# Designing a nanobody against a 2'-5' RNA ligase related enzyme

The target is a 2'-5' RNA ligase related enzyme from Thermoproteus tenax, possibly a single domain of it.

Target sequence: MEGFRPVKPHITLLKLRRPIETTVSARRFLATLGEVVILPSRSKPRFIALEAKPYSDFLSLRRALEVAVGGSLEERYIEFRPHATLYSVRLKRPSEDELEPALREAASLRGFSFEVREVHLVDTTGGEYKSLRSIKLA

Starting nanobody: QVQLQESGGGLVQPGGSLRLSCAASGSILGVNSFGWYRQAPGKQREPVAISRVGVGTLYAEPVKGRFTISRDNAQNKVYLQMNSLKPEDTAVYYCWLFNKKAKSDSWGQGTQVTVSS

The site spans a helical stretch of the target (D97 to L109), strands carrying L86, Y87 and G111 to E115, and the N-terminal segment (M1 to P9). Numbering is sequential along each chain, not an antibody scheme.

All structures and changes in binding here are computed, not measured. Each trial makes substitutions in the baseline, the best binder so far.

## Trial 1

Problem. The binder's V55 in CDR2 rests on target P6 and K8, and D105 in CDR3 grazes target R104. Do V55I and D105N together do anything to binding?

Solution. Yes, they are predicted to weaken it, so the baseline stays. N105 packs against R104, but I55 keeps only P6. Losing the K8 contact or the negative charge could be responsible.

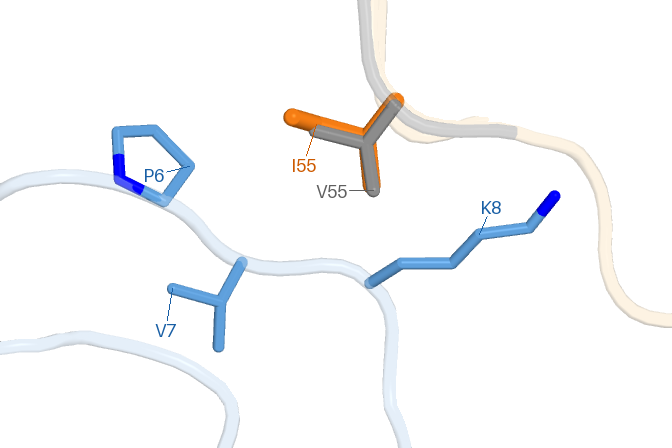
V55I near target P6, V7 and K8, with the old side chain gray, the new one orange and target residues blue. These views use one predicted model apiece and draw its polar contacts as dashes; some don't hold up in repeat predictions, and the text doesn't count them.

## Trial 2

Problem. The binder's I50 in CDR2 leans on target L109. Would I50V be a step backward?

Solution. No, it is a predicted step forward and enters the baseline. V50 touches both L109 and F112. The shorter side chain probably lets this hydrophobic patch settle closer.

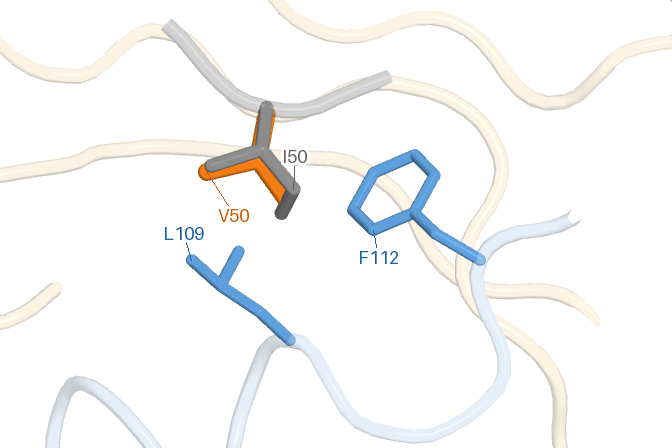
I50V near target L109 and F112.

## Trial 3

Problem. The binder's R52 in CDR2 hydrogen-bonds to the backbone of target V7 and L86, while F98 in CDR3 covers target P101, R104 and E105. Does R52A with F98L tend to improve or spoil binding?

Solution. The pair is predicted to spoil it badly and is dropped. No reliable pose emerges. Alanine cannot supply arginine's hydrogen bonds and leucine offers less surface than phenylalanine, so either could contribute.

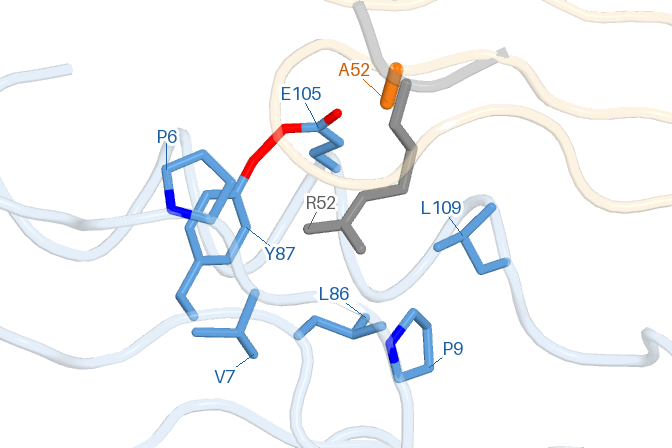
R52A laid onto the earlier design's pose, near target V7, L86 and Y87.

## Trial 4

Problem. The binder's V50 touches target L109 and F112, and R52 holds the target backbone. What is the verdict on V50L with R52K: tighter, looser or the same?

Solution. Far looser, by prediction, so neither is kept. L50 loses F112. K52 abandons V7 and L86 for a salt bridge with target E105 and hydrogen bonds along the helix. Positive charge alone seems a poor replacement for arginine's forked tip, though leucine may share the blame.

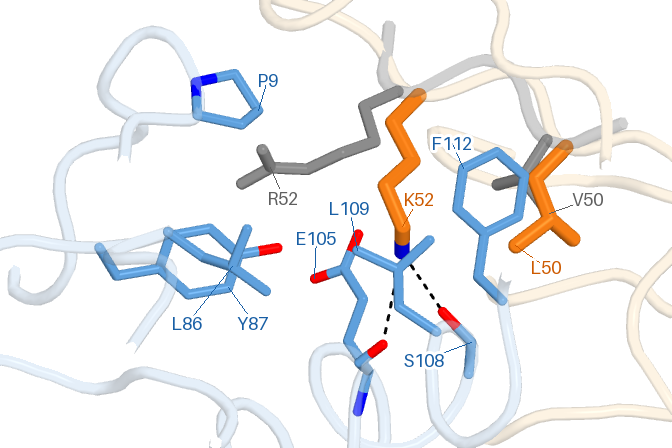
R52K and V50L near target L86, E105, S108, L109 and F112.

## Trial 5

Problem. The binder's G30 in CDR1 has no lasting target contact, and K100 in CDR3 touches target F4. Is G30N with K100L predicted to improve on the baseline?

Solution. No, it is roughly equal, and the baseline stands. N30 still makes no stable contact, while L100 reaches F4, P101 and A102. Leucine suits these nonpolar neighbors, yet the added packing brings no evident gain.

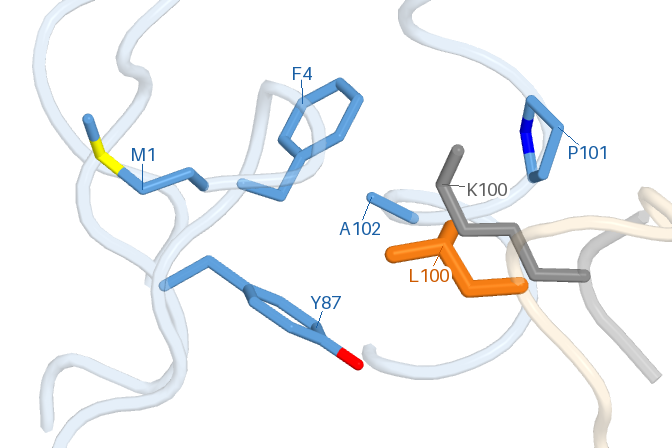
K100L near target F4, P101 and A102.

## Trial 6

Problem. The binder's V50 sits against target L109 and F112, and D105 now packs against target R104. Do V50S and D105E change binding at all?

Solution. Yes, predicted binding weakens, and both are set aside. E105 of the binder forms a salt bridge with R104, but S50 loses L109. A small polar residue on a hydrophobic patch plausibly costs more than the bridge returns.

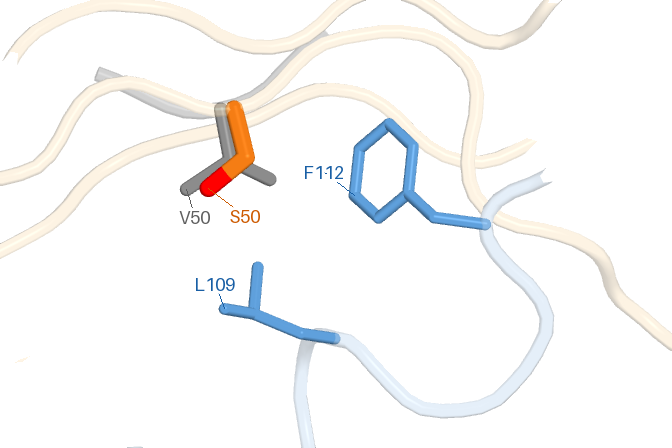
V50S near target L109 and F112.

## Trial 7

Problem. The binder's R52 packs against target L86 and bonds to the backbone there and at V7. Would R52F set this binder back?

Solution. Yes, predicted binding worsens greatly, and arginine stays. The model finds no trustworthy pose. With only one substitution, the loss belongs to this position. The ring offers bulk but no hydrogen-bond donors, which the target backbone probably requires.

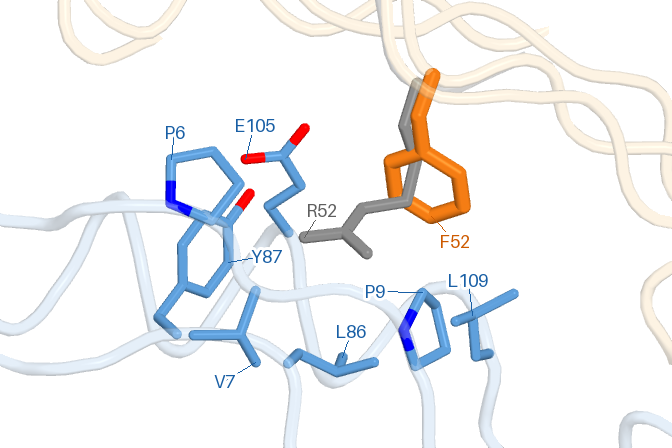
R52F near target V7, L86 and Y87.

## Trial 8

Problem. The binder's Y59 in CDR2 only brushes target F112 and S113. Does Y59F tend to help or harm binding?

Solution. It seems to do neither in the prediction, and is not adopted. F59 brushes the same residues, suggesting that the tyrosine hydroxyl contributes little at this edge.

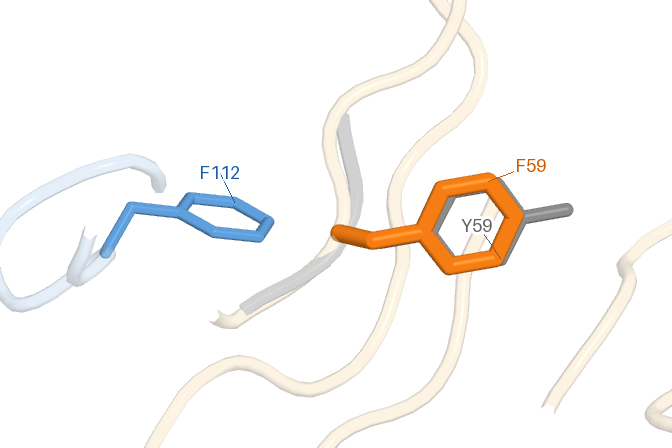
Y59F near target F112.

## Trial 9

Problem. The binder's Y59 skims target F112 and S113, and D105 lies against target R104. Is binding tighter, looser or the same with Y59K and D105E?

Solution. It is predicted to be tighter, and both join the baseline. K59 remains peripheral, and the binder's E105 only grazes target R104 and S108, without a salt bridge. These contacts do not explain the gain, and neither substitution can be credited alone.

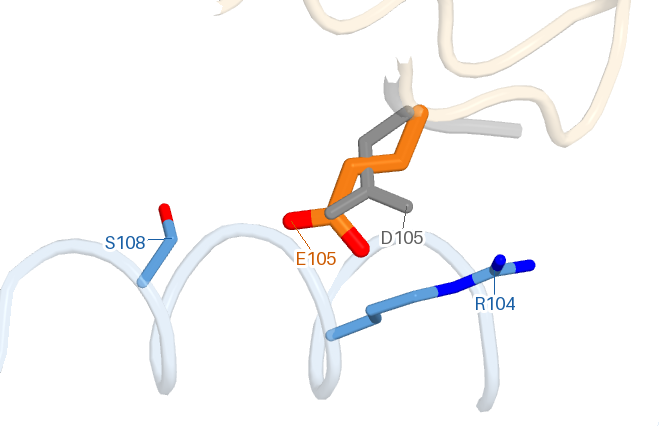
D105E near target R104 and S108.

## Trial 10

Problem. The binder's R52 still links the backbone of target V7 and L86. Is the R52P variant expected to beat the baseline?

Solution. No, it is a large predicted step backward and is discarded. No dependable pose is found. Proline cannot donate hydrogen bonds and may also distort CDR2.

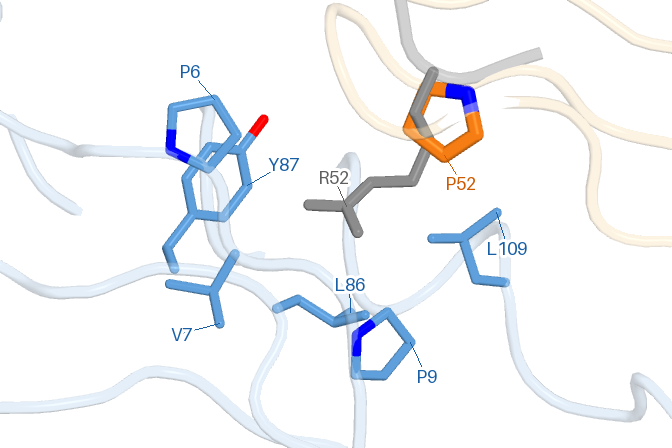
R52P laid onto the earlier design's pose, near target V7, L86 and Y87.

## Trial 11

Problem. The binder's S33 in CDR1 hydrogen-bonds to target E105, and R52 to target V7 and L86. Does S33T with R52K affect binding?

Solution. Yes, the prediction is much weaker, with no convincing pose, so the baseline holds. Both substitutions preserve the general chemistry but alter shape. Given the other results at position 52, losing arginine is the likelier cause, though threonine is untested alone.

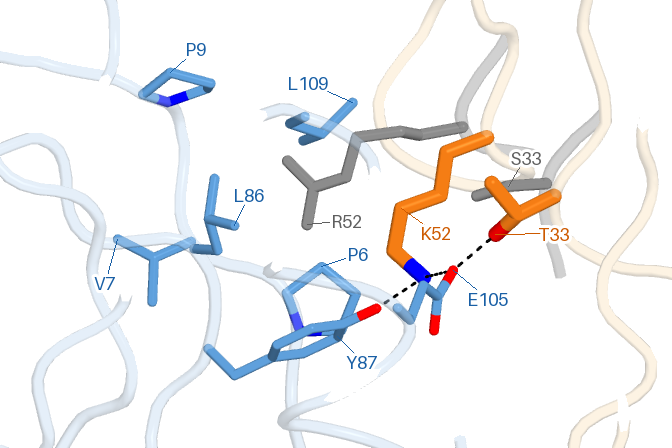
R52K and S33T near target V7, L86 and E105.

## Trial 12

Problem. The binder's S33 bonds to target E105, while L58 in CDR2 covers target L109 and F112. Would S33P with L58E be a step backward?

Solution. Yes, modelled binding falls sharply, and neither is retained. P33 touches E105 without the hydrogen bond. E58 contacts target P9 and F112 but leaves L109. Both the missing bond and a charge on the hydrophobic patch are plausible costs.

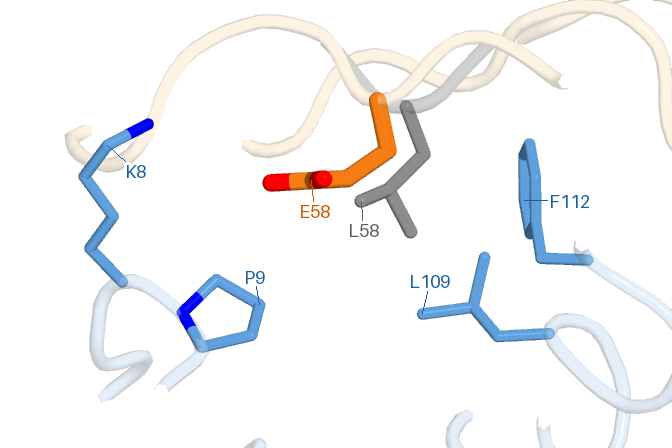
L58E near target P9, L109 and F112.

## Trial 13

Problem. The binder's S33 donates a hydrogen bond to target E105, and K101 in CDR3 has no persistent target contact. Do S33N and K101E tend to improve or spoil binding?

Solution. They are predicted to spoil it severely and are left behind. N33 keeps a hydrogen bond to E105, E101 makes no lasting contact, and binder R52 gains a salt bridge with E105. The contacts leave this loss unexplained.

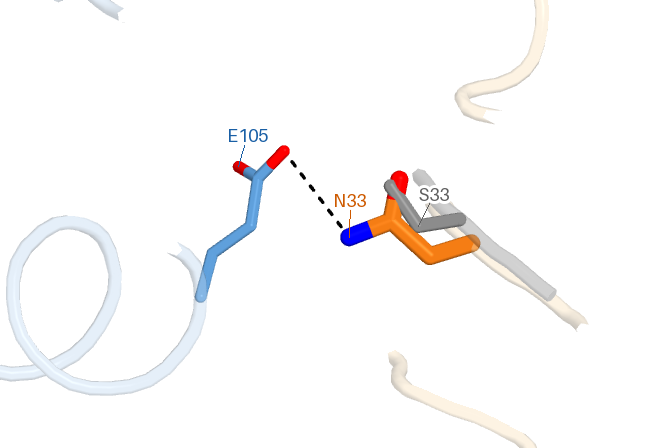
S33N near target E105.

## Trial 14

Problem. The binder's K100 now touches target P101 and A102, while S104 in CDR3 has no regular partner. What is the verdict on K100F with S104T: tighter, looser or unchanged?

Solution. Tighter, in the prediction, and both enter the baseline. F100 packs against target M1, F4, Y87, P101 and A102, while T104 merely grazes target R104. The ring may fill this largely nonpolar pocket better than lysine or the earlier leucine, although its effect is not isolated.

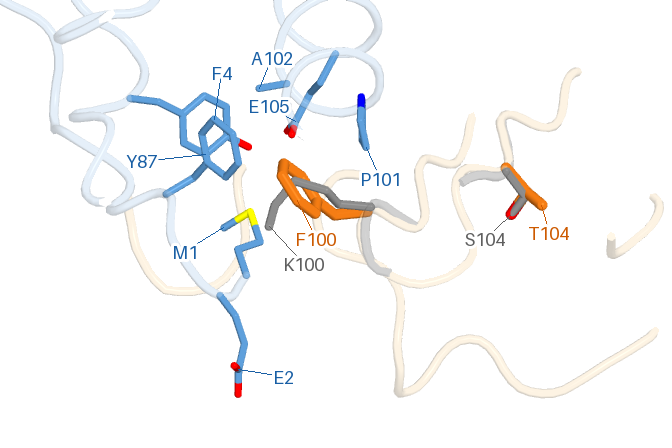
K100F and S104T near target M1, F4, Y87, P101 and A102.

## Trial 15

Problem. The binder's F98 lies over target P101, R104 and E105. Is F98G predicted to be an improvement?

Solution. No, it is a step backward, so phenylalanine stays. G98 has no stable target contact, and binder K103 loses its backbone hydrogen bond to R104. The ring probably both covers the helix and steadies CDR3.

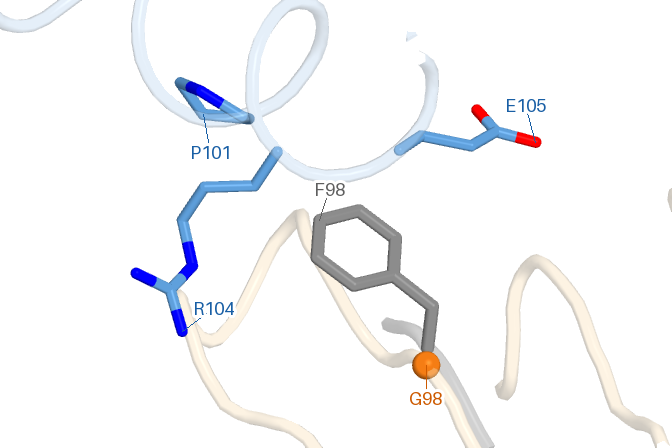
F98G near target P101, R104 and E105.

## Trial 16

Problem. The binder's E105 lightly touches target R104 and S108. Does E105Q do anything to binding?

Solution. Not really: it is predicted to be neutral, and the baseline is unchanged. Q105 packs against R104, so a negative charge here appears dispensable.

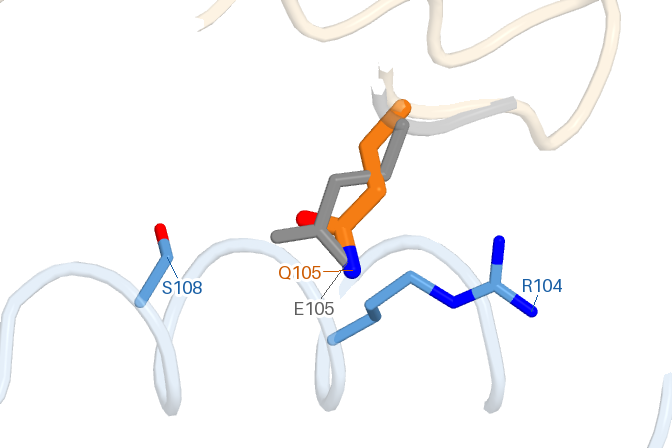
Binder E105Q near target R104 and S108.

## Trial 17

Problem. The binder's S33 bonds to target E105, and V50 contacts target L109 and F112. Would S33R with V50N be a setback?

Solution. Yes, predicted binding worsens, and both are dropped. R33 forms a salt bridge with E105 and a hydrogen bond to target Y87. N50 keeps valine's neighbors and bonds to target S108. However, binder R52 loses its bond to V7. That loss, or a polar amide on the hydrophobic patch, may outweigh the new bonds.

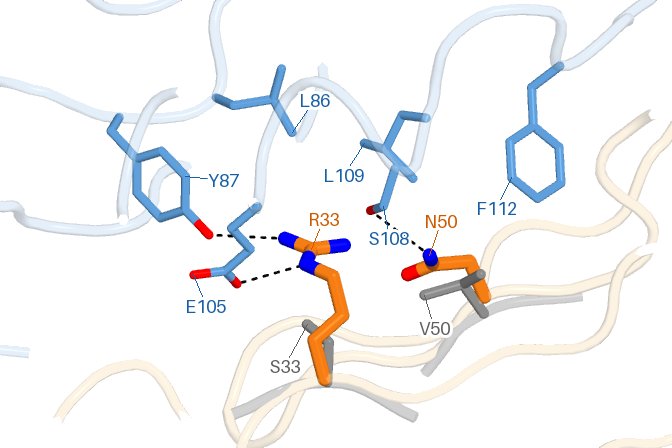
V50N and S33R near target Y87, E105, S108, L109 and F112.

## What this target wants from a binder

The best design comes from trial 14 and carries I50V, Y59K, K100F, S104T and D105E. It is predicted to bind far better than the starting nanobody, with a confidently modelled interface.

Final nanobody: QVQLQESGGGLVQPGGSLRLSCAASGSILGVNSFGWYRQAPGKQREPVAVSRVGVGTLKAEPVKGRFTISRDNAQNKVYLQMNSLKPEDTAVYYCWLFNFKAKTESWGQGTQVTVSS

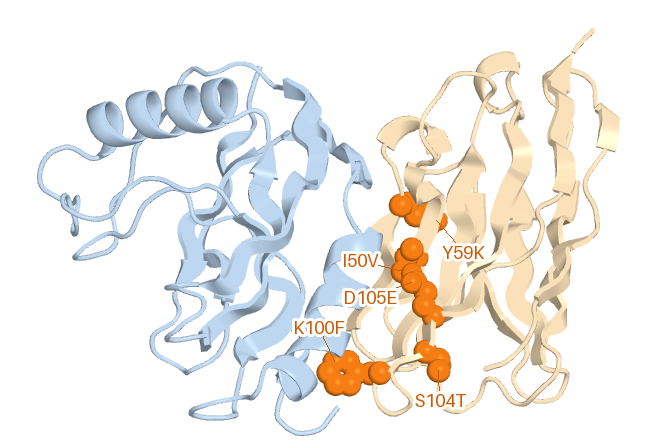
The final complex, with the target pale blue, the binder pale orange and side chains that differ from the start as orange spheres.

The predictions most clearly favor arginine at binder position 52, bonding to the backbone of target V7 and L86. Every variant lacking it fares far worse, even those with lysine.

They also favor nonpolar cover for target L109 and F112, from a compact V50 alongside L58. In CDR3, they favor F98 over the target helix and, with less direct evidence, F100 in the pocket around target F4 and Y87. Small S33, bonded to target E105, is the safest choice at its position, though it is never changed alone.

The binder's framework contributes too, untested by substitution: Y37 bonds to the backbone of target S108, P47 rests on target G111 and F112, and E61 pairs with target S113 and R117. Binder positions 59 and 105 tolerate some variation.

The predictions argue against replacing R52, stripping the ring from position 98, or putting polar side chains on the hydrophobic patch. An added salt bridge is no guarantee either, since several variants gain one and still have weaker predicted binding.